Editing a nanobody against an HxlR-type helix-turn-helix protein

The starting design is a nanobody (VHH) modelled against an HTH hxlR-type domain-containing protein from unclassified Chloroflexota.

Target sequence: MDGEALLDAVARGIRRRVEEQARAEERLARFVFREGEPVAPTPGGATASDWRYFVARTLREAGEPGTLALLERIGPDGRRLAELADGPPGSTDRSALADRVGRLSQAGLLGRELETDRVTLTPLGEALLALADELARRAGEVTP

Starting nanobody: EVQLVESGGGLVQAGGSLRLSCVASGISLGYGRNAWYRQPPGNERDWVATIRGGRTEYADSVKGRFTVSRDNAKNTLYLQMNSLEPEDTATYYCWDGLDFIWGQGTLVTVSS

The two are predicted to dock like this:
């Protein structure tokens, strides 16, 4: 069994997220003066320790309670927030879901289109879901 | 080169059966979600079936008639379609979640 494709997909997703964050922060730095050093490093200047940090951050975010279960409910075309919610419009359940989706979007696991209120999985979100499945399968099937 | 290629579509009489295949190259299907979607003429694309690990899920409209499966040794996703109805007429697409790609589609026409 060769898991290289899975590991590569996760690694590409993490790198893409870091690159996108770095570009966004560089744009802000050019617009607003900041004392000291740049807000975020470029991916090309990142050390092995920096990459471990980004991996750890990603794993922590994916491991938050309920995250993987939510990702499973979102197909390739995405789902409207109303379709994911358990309560009526305007309910506390709807607001809490919106907040969670916002946090997961900032984490790079979900995409959200505010005008349509549609939620999608990012490639990183898909890869992390696949990783969790494979690890769970292997853990459940380990013998002596 | 990464791609998904569907085949097995065609014209079939109502009540008949058809098996669709989706062969992956340049990627491996064994590690993620794979799904079939369909797009009826003039309509939006609808979800049909998903396989993840050993678990499968189906749209209500196809439960009991369609079966999704995956042969990791052949790197192929299948959709067995039984008891076909004219409403099943559509272009069928396969999807791989790990690599986030779609196939080109294969047309299924069910005549009455």
């Amino acid at each position: 069994m060769d898991g290289e494709a899975l590991l590569d997909a996760v690694a590409r997703g993490i790198r893409r997220r870091v690159e996108e964050q770095a570009r966004a922060e560089e744009r802000l730095a050019r617009f607003v003066f900041r004392e000291g050093e740049p807000v975020a490093p470029t991916p090309g200047g990142a050390t092995a320790s920096d990459w471990r940090y980004f991996v750890a951050r990603t794993l922590r975010e994916a491991g938050e309670p309920g995250t993987l279960a939510l990702l499973e409910r979102i197909g390739p075309d995405g789902r409207r927030l109303a379709e994911l919610a358990d309560g009526p419009p305007g309910s506390t359940d709807r607001s809490a879901l919106a907040d969670r989706v916002g946090r997961l979007s900032q984490a790079g696991l979900l995409g959200r289109e505010l005008e349509t209120d549609r939620v999608t999985l990012t490639p990183l979100g898909e890869a992390l879901l696949a990783l969790a499945d494979e690890l769970a399968r292997r853990a459940g099937e380990v013998t002596p | 080169e990464v791609q998904l290629v569907e085949s097995g579509g065609g014209l079939v009489q109502a009540g008949g059966s058809l098996r669709l295949s989706c062969v992956a190259s340049g990627i491996s299907l064994g590690y993620g979600r794979n799904a079939w979607y369909r797009q009826p003429p003039g309509n939006e694309r609808d979800w049909v079936a998903t396989i993840r690990g050993g678990r499968t899920e189906y749209a209500d409209s196809v439960k009991g008639r369609f079966t999704v499966s995956r042969d990791n040794a052949k790197n192929t996703l299948y959709l067995q379609m039984n008891s076909l109805e004219p409403e099943d007429t559509a272009t069928y697409y396969c999807w791989d979640g790990l690599d986030f790609i779609w196939g080109q589609g294969t047309l299924v026409t069910v005549s009455s």

Numbering runs sequentially along each chain and follows no antibody scheme. The nanobody sits across several target helices and their adjoining loops. Its R33 (CDR1) and R52 (CDR2) face an acidic patch of target E72, E126 and D133, while its Y31 (CDR1) and L98 (CDR3) lie against the target's N-terminal segment. Binder Y37, R45 and W95 meet the target loop at P76 and D77, and binder F100 rests on target P123 and E126.

Structures and outcomes here are computed rather than measured, with each effect read from a comparison of scores for predicted interfaces. Every mutant is made from the baseline, the best nanobody so far.

1. R55E, in CDR2, is inferior to the baseline by the score and is dropped. Binder R55 only grazes target E72, and with glutamate in its place the nanobody has no reliable placement. The edit brings a negative charge close to an acidic patch, so repulsion is a plausible cause even though little direct contact is at stake.

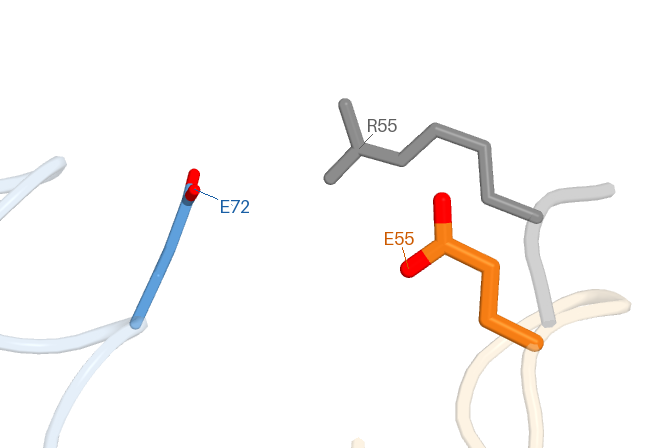
R55E beside target E72, with the old side chain in gray, the new one in orange and the target in blue. Each close-up shows one of several predicted models, with close polar atoms joined by dashes; a bond that most other predictions lack is treated as absent in the text.

2. R33H, G97K, D99T and F100Y together score as far inferior. In the baseline, binder R33 forms a salt bridge with target E126, hydrogen bonds to the backbone of target I74 and lies against target L129. Histidine is shorter and mostly neutral, so it is unlikely to do the same. The CDR3 edits also remove the charge that pairs binder D99 with target R12 and add bulk near target E126. The mutant's pose is uncertain, and no single edit can be blamed.

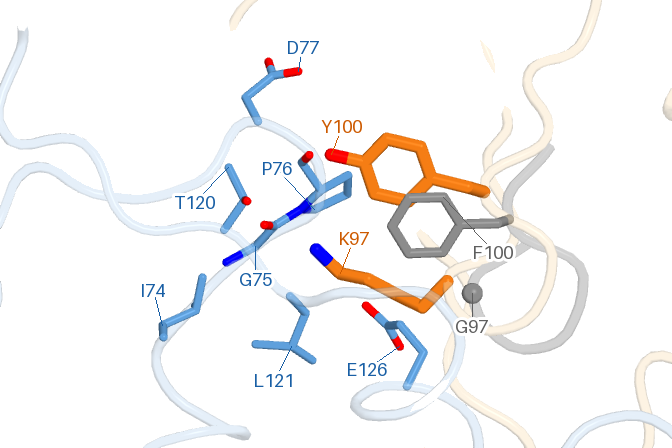
F100Y and G97K, laid onto the baseline pose, near target I74 to D77, L121 and E126.

3. With Y31E, G97S and L98Y, the mutant is far inferior by the score and cannot be placed with confidence. Binder Y31 covers target M1, D2, L6 and E134 and hydrogen bonds to the D2 backbone. Binder L98 fits against target L6, A9 and A127. Glutamate would put an acid among acids, and tyrosine may be too large for the leucine's nonpolar site, but these effects are not separated.

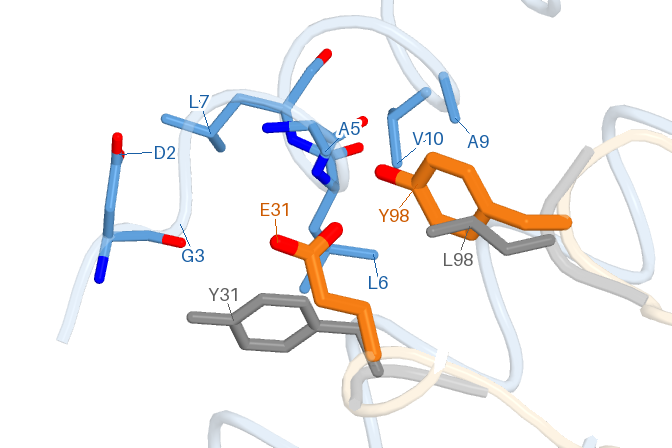
L98Y and Y31E, overlaid on the baseline pose, with target D2, G3, L6 and A9.

4. The score puts R33Y, R52H and D99E far below the baseline. Binder R52 ordinarily forms salt bridges with target E72 and D133, so replacing it along with R33 strips much of the positive charge facing the acidic patch. That seems a likelier cause than D99E, which keeps its charge, although there is no dependable structure to check.

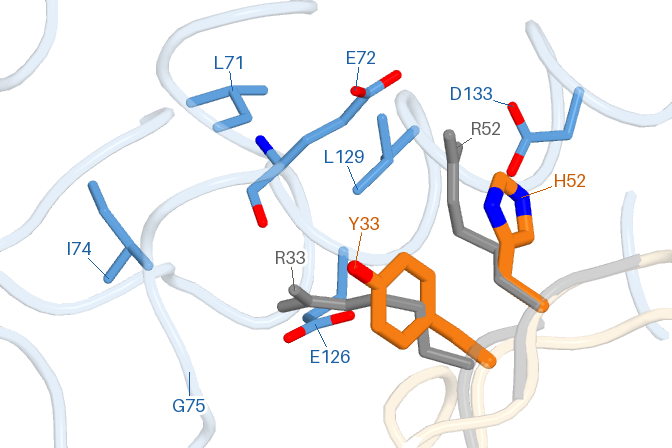
R33Y and R52H, placed on the baseline pose, among target E72, I74, E126 and D133.

5. Y31F, R52N and F100H make a mutant that is far inferior by the score, with an unresolved binding mode. Phenylalanine keeps the ring of binder Y31 but lacks its hydroxyl. Asparagine has neither the charge nor the reach that binder R52 uses at target E72 and D133, and histidine offers target P123 a smaller, more polar ring. Any of these could contribute.

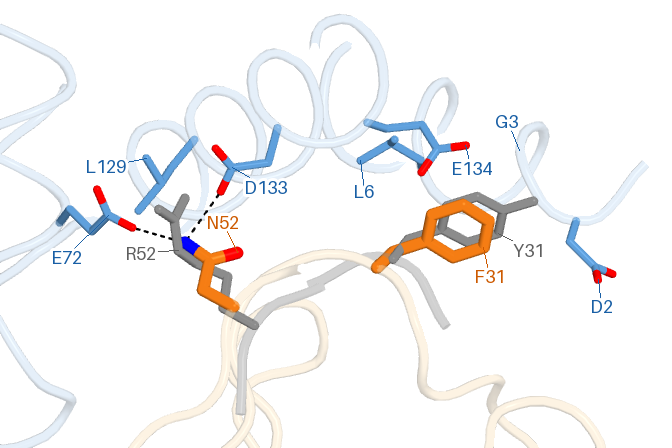
Y31F and R52N with target D2, L6, E72, D133 and E134.

6. R33N, G97L, L98F and D99M prove far inferior by the score. The edits remove the binder charges that pair with target E126 and R12, and they enlarge neighbouring CDR3 residues beside the target helices. The new contacts cannot be read reliably, but the extra hydrophobic bulk evidently does not make up for what is lost.

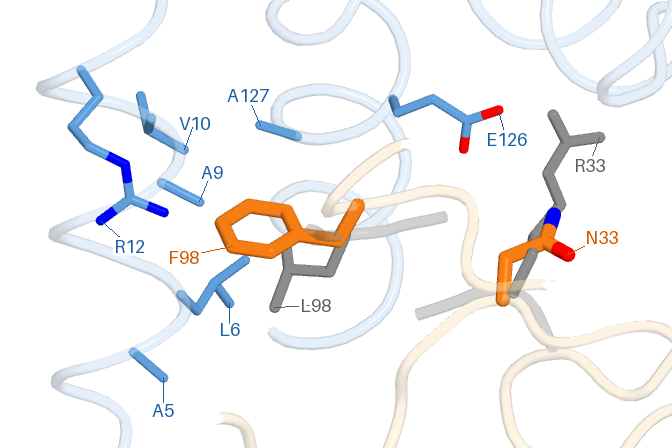
L98F and R33N, superimposed on the baseline pose, with target L6, A9, R12, E126 and A127.

7. G53A, D99Y and F100R are together superior by the score, and this mutant becomes the baseline. Binder A53 in CDR2 now rests against target D133, where glycine made no steady contact. Binder R100 keeps the contact with target P123 and adds a hydrogen bond to the backbone of target L121, which a phenylalanine side chain cannot make. Binder Y99 gives up the salt bridge to target R12 and only brushes target A5. Elsewhere, binder R55 gains a salt bridge to target E72, and binder W95 loses its packing against target E126. A more positive binder may suit this acidic surface, but the credit belongs to the edits as a group.

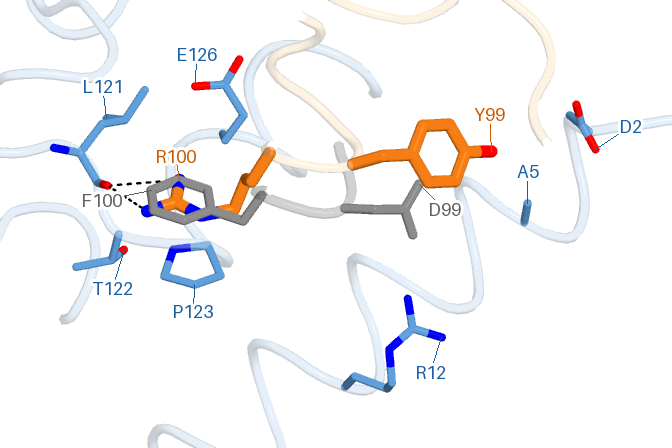
F100R and D99Y with target A5, R12, L121, P123 and E126.

8. S28V, R33K and G97S score as far inferior to the new baseline, and the prediction settles on no clear pose. Baseline R33 now hydrogen bonds to the backbones of target E72 and I74 while pairing with target E126. Lysine keeps the charge but lacks the broad guanidinium group suited to such a network. Serine at binder position 97, close to target E126, could also be responsible, and a cost from S28V is not excluded.

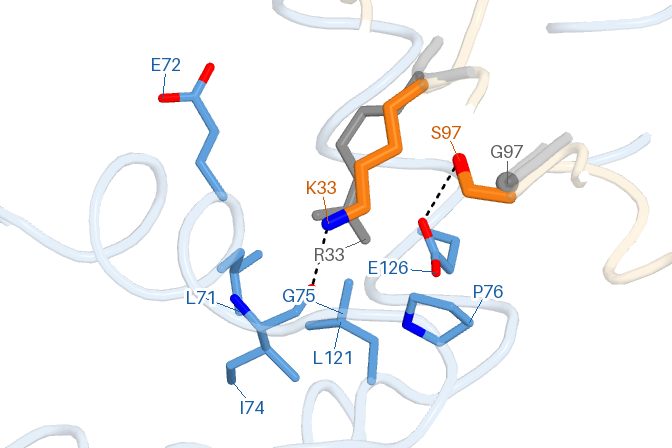
R33K and G97S near target E72, I74, P76 and E126.

9. L98V alone is inferior by the score. Binder L98 nestles against target L6 and A127, whereas valine merely skims target A9, E126 and A130. Both side chains are hydrophobic, so the difference probably lies in shape: valine is shorter and branches earlier, and it appears unable to fill the space between the target helices.

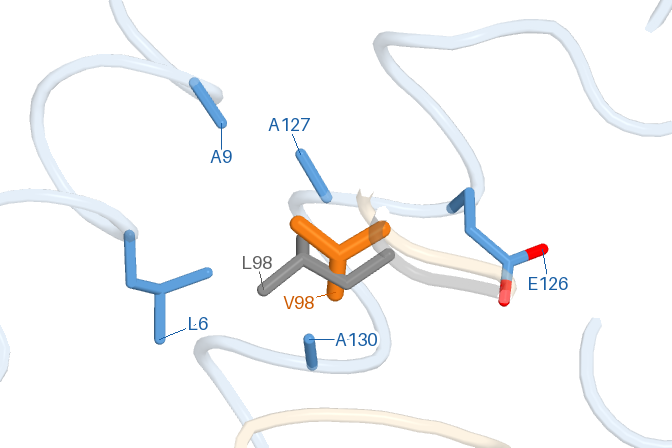
L98V with target L6, A9, E126, A127 and A130.

10. G97N, also a single edit, leaves the design far inferior by the score. Binder G97 makes only glancing contact with target E126, yet replacing it is enough to make the whole placement uncertain. There may be no room for a side chain, or CDR3 may need a backbone shape that favors glycine. Either would fit the earlier mutants carrying lysine, serine or leucine here, and it makes their other edits harder to judge.

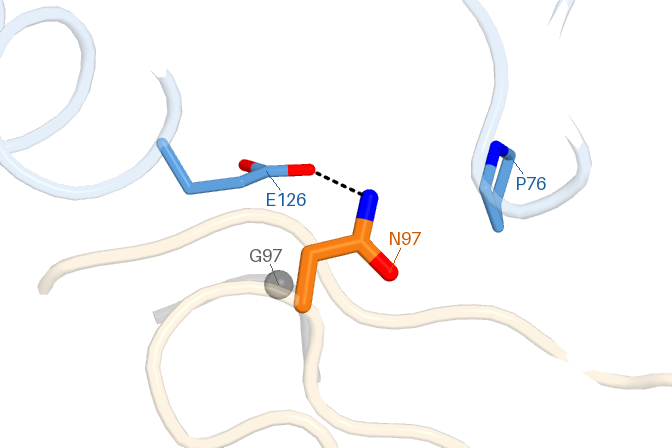
G97N beside target P76 and E126.

11. Combining S28K, R52W, W95M and G97A gives a far inferior score and no trustworthy arrangement of the complex. Tryptophan cannot replace the salt bridges from binder R52 to target E72 and D133, and methionine removes the flat ring that binder W95 lays on target P76. Binder G97 is lost as well, so there are several candidate causes.

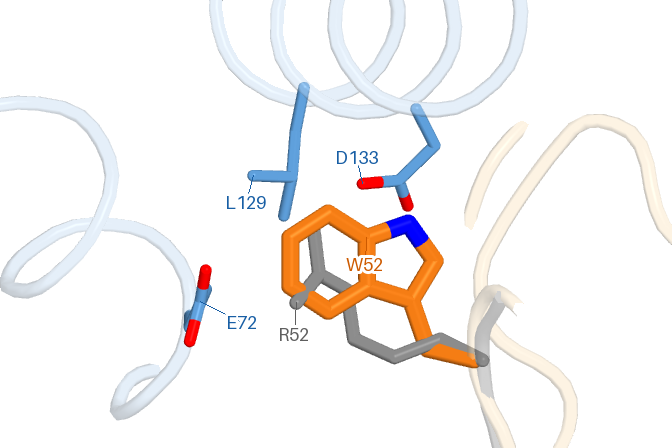
R52W, laid onto the baseline pose, with target E72, L129 and D133.

12. Y31H, R33K, L98S and Y99F come out far inferior by the score. The mutant's contacts are uncertain, but the baseline shows what is at risk: binder Y31 against target D2, G3 and E134, the hydrogen bonds of binder R33, and binder L98 against target L6 and A127. Since valine already falls short at position 98, a small polar serine is probably a poor substitute.

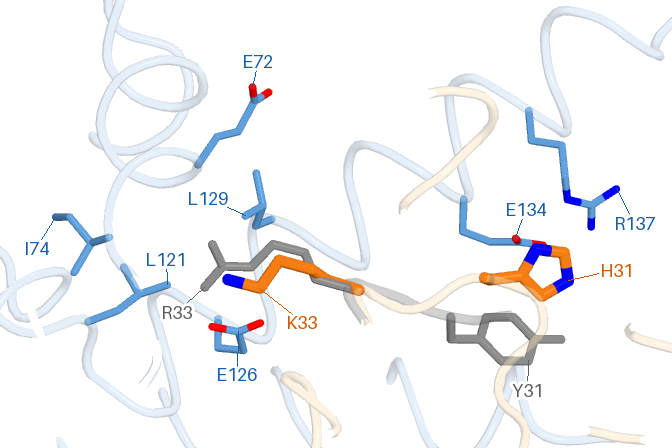
R33K and Y31H, overlaid on the baseline pose, with target E72, I74, E126 and E134.

13. S28T, L29I, N34L and G54D yield a superior score, and all are carried forward. Binder T28 now sits against target M1, which serine only grazed, and binder Y31 gains a hydrogen bond to the backbone of target G3. Binder I29, L34 and D54 make no steady contact with the target. Threonine's extra methyl group may improve packing, or the other CDR1 edits may adjust the loop that presents Y31. This mutant does not distinguish between those explanations.

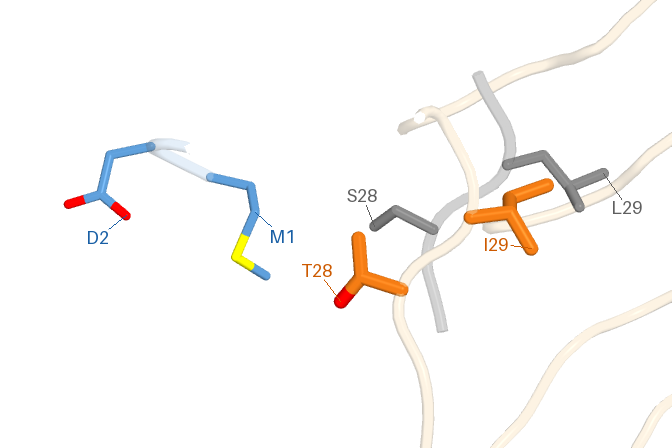
S28T and L29I near target M1 and D2.

14. Y99N is superior by the score and joins the baseline. Binder Y99 had only a marginal contact with target A5, and N99 has no steady partner. The gains appear elsewhere, as binder A53 reaches target R137 and binder L98 reaches target A130. Contacts at position 99 do not explain the result, though removing a bulky, little-used ring may let the nanobody settle closer.

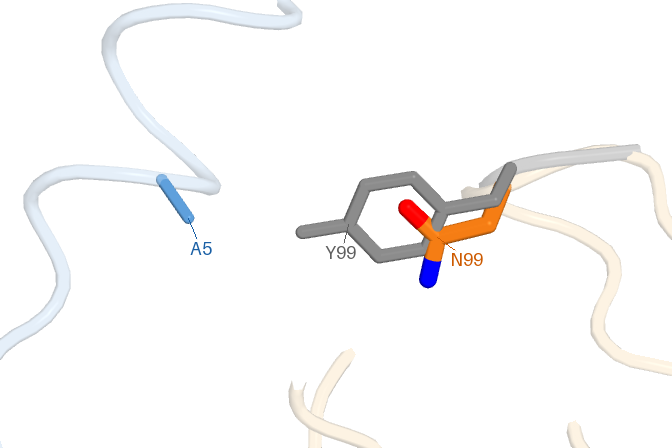
Y99N with target A5.

15. By the score, G97N, L98F and R100Q are far inferior, and the pose is again poorly defined. G97N was very costly alone on an earlier baseline and may be sufficient here. Phenylalanine also changes the shape offered to target L6, A127 and A130, and glutamine replaces the arginine that bonds to the backbone of target L121. Their separate effects are unknown.

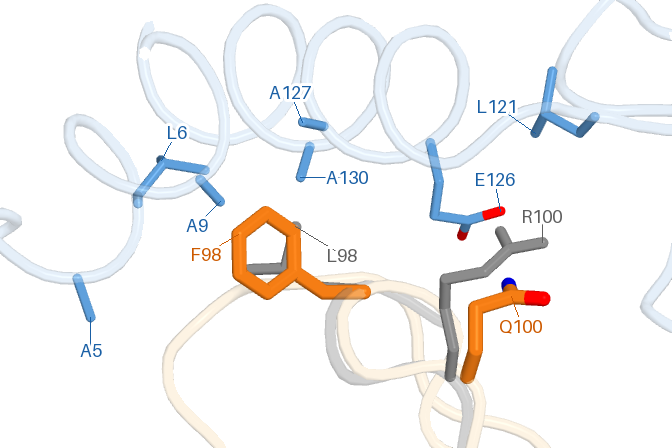
L98F and R100Q, placed on the baseline pose, with target L6, L121, E126, A127 and A130.

16. R52I, D54Y and L98T produce a far inferior score, with no convincing placement on the target. Isoleucine cannot pair with target E72 or D133. Threonine resembles valine in shape and adds a hydroxyl to the nonpolar site of binder L98. Both are plausible liabilities, while the effect of tyrosine at binder position 54, where aspartate just brushes target R137, is unclear.

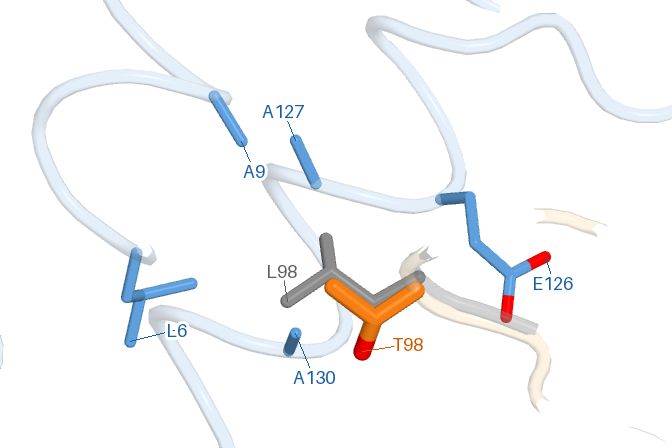
L98T, superimposed on the baseline pose, with target L6, A9, A127 and A130.

17. W95Y is inferior by the score and is not kept. Tyrosine still lies on target P76, as tryptophan does, but binder L98 loses its packing against target A130. The larger ring may help hold CDR3 where the leucine fits best, so preserving a residue's direct contact need not preserve its whole role.

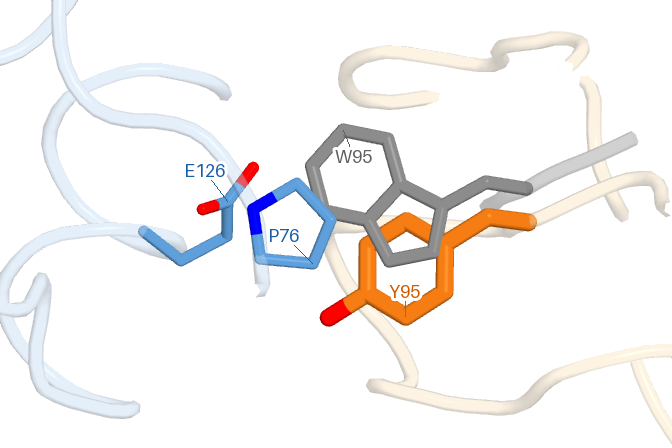
W95Y with target P76 and E126.

The best design overall is mutant 14, which differs from the start by S28T, L29I, N34L, G53A, G54D, D99N and F100R. It is far superior to the starting nanobody by the score, and its interface is predicted with moderate confidence.

Final nanobody: EVQLVESGGGLVQAGGSLRLSCVASGITIGYGRLAWYRQPPGNERDWVATIRADRTEYADSVKGRFTVSRDNAKNTLYLQMNSLEPEDTATYYCWDGLNRIWGQGTLVTVSS

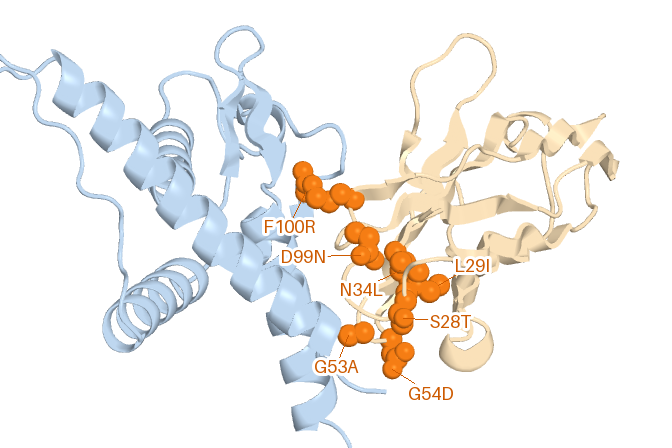
The final complex, with the target in pale blue, the binder in pale orange and the side chains that differ from the start as orange spheres.

Against this target, the predictions favor arginines facing the acidic residues. Binder R33 pairs with target E126 and bonds to the backbones of target E72 and I74. Binder R52 pairs with target E72 and D133, binder R55 with target D133, and framework R45 with target D77. Binder R100 adds a hydrogen bond to the backbone of target L121. Every mutant lacking R33 or R52 fares much worse, although neither is changed alone.

Around these charges, the predictions favor closely fitted packing: leucine at binder position 98 against target L6, A127 and A130, tryptophan at 95 on target P76, and tyrosine at 31 along the target's N-terminus. Binder A53 and T28 add small contacts, though both arrive with other edits. Binder position 97 is best left as glycine, and position 99 does better with asparagine than with tyrosine, with no salt bridge needed. The changes to avoid are an acid at binder position 55, a shorter side chain at 98, a smaller ring at 95, added bulk at 97 and, less directly supported, the loss of R33 or R52.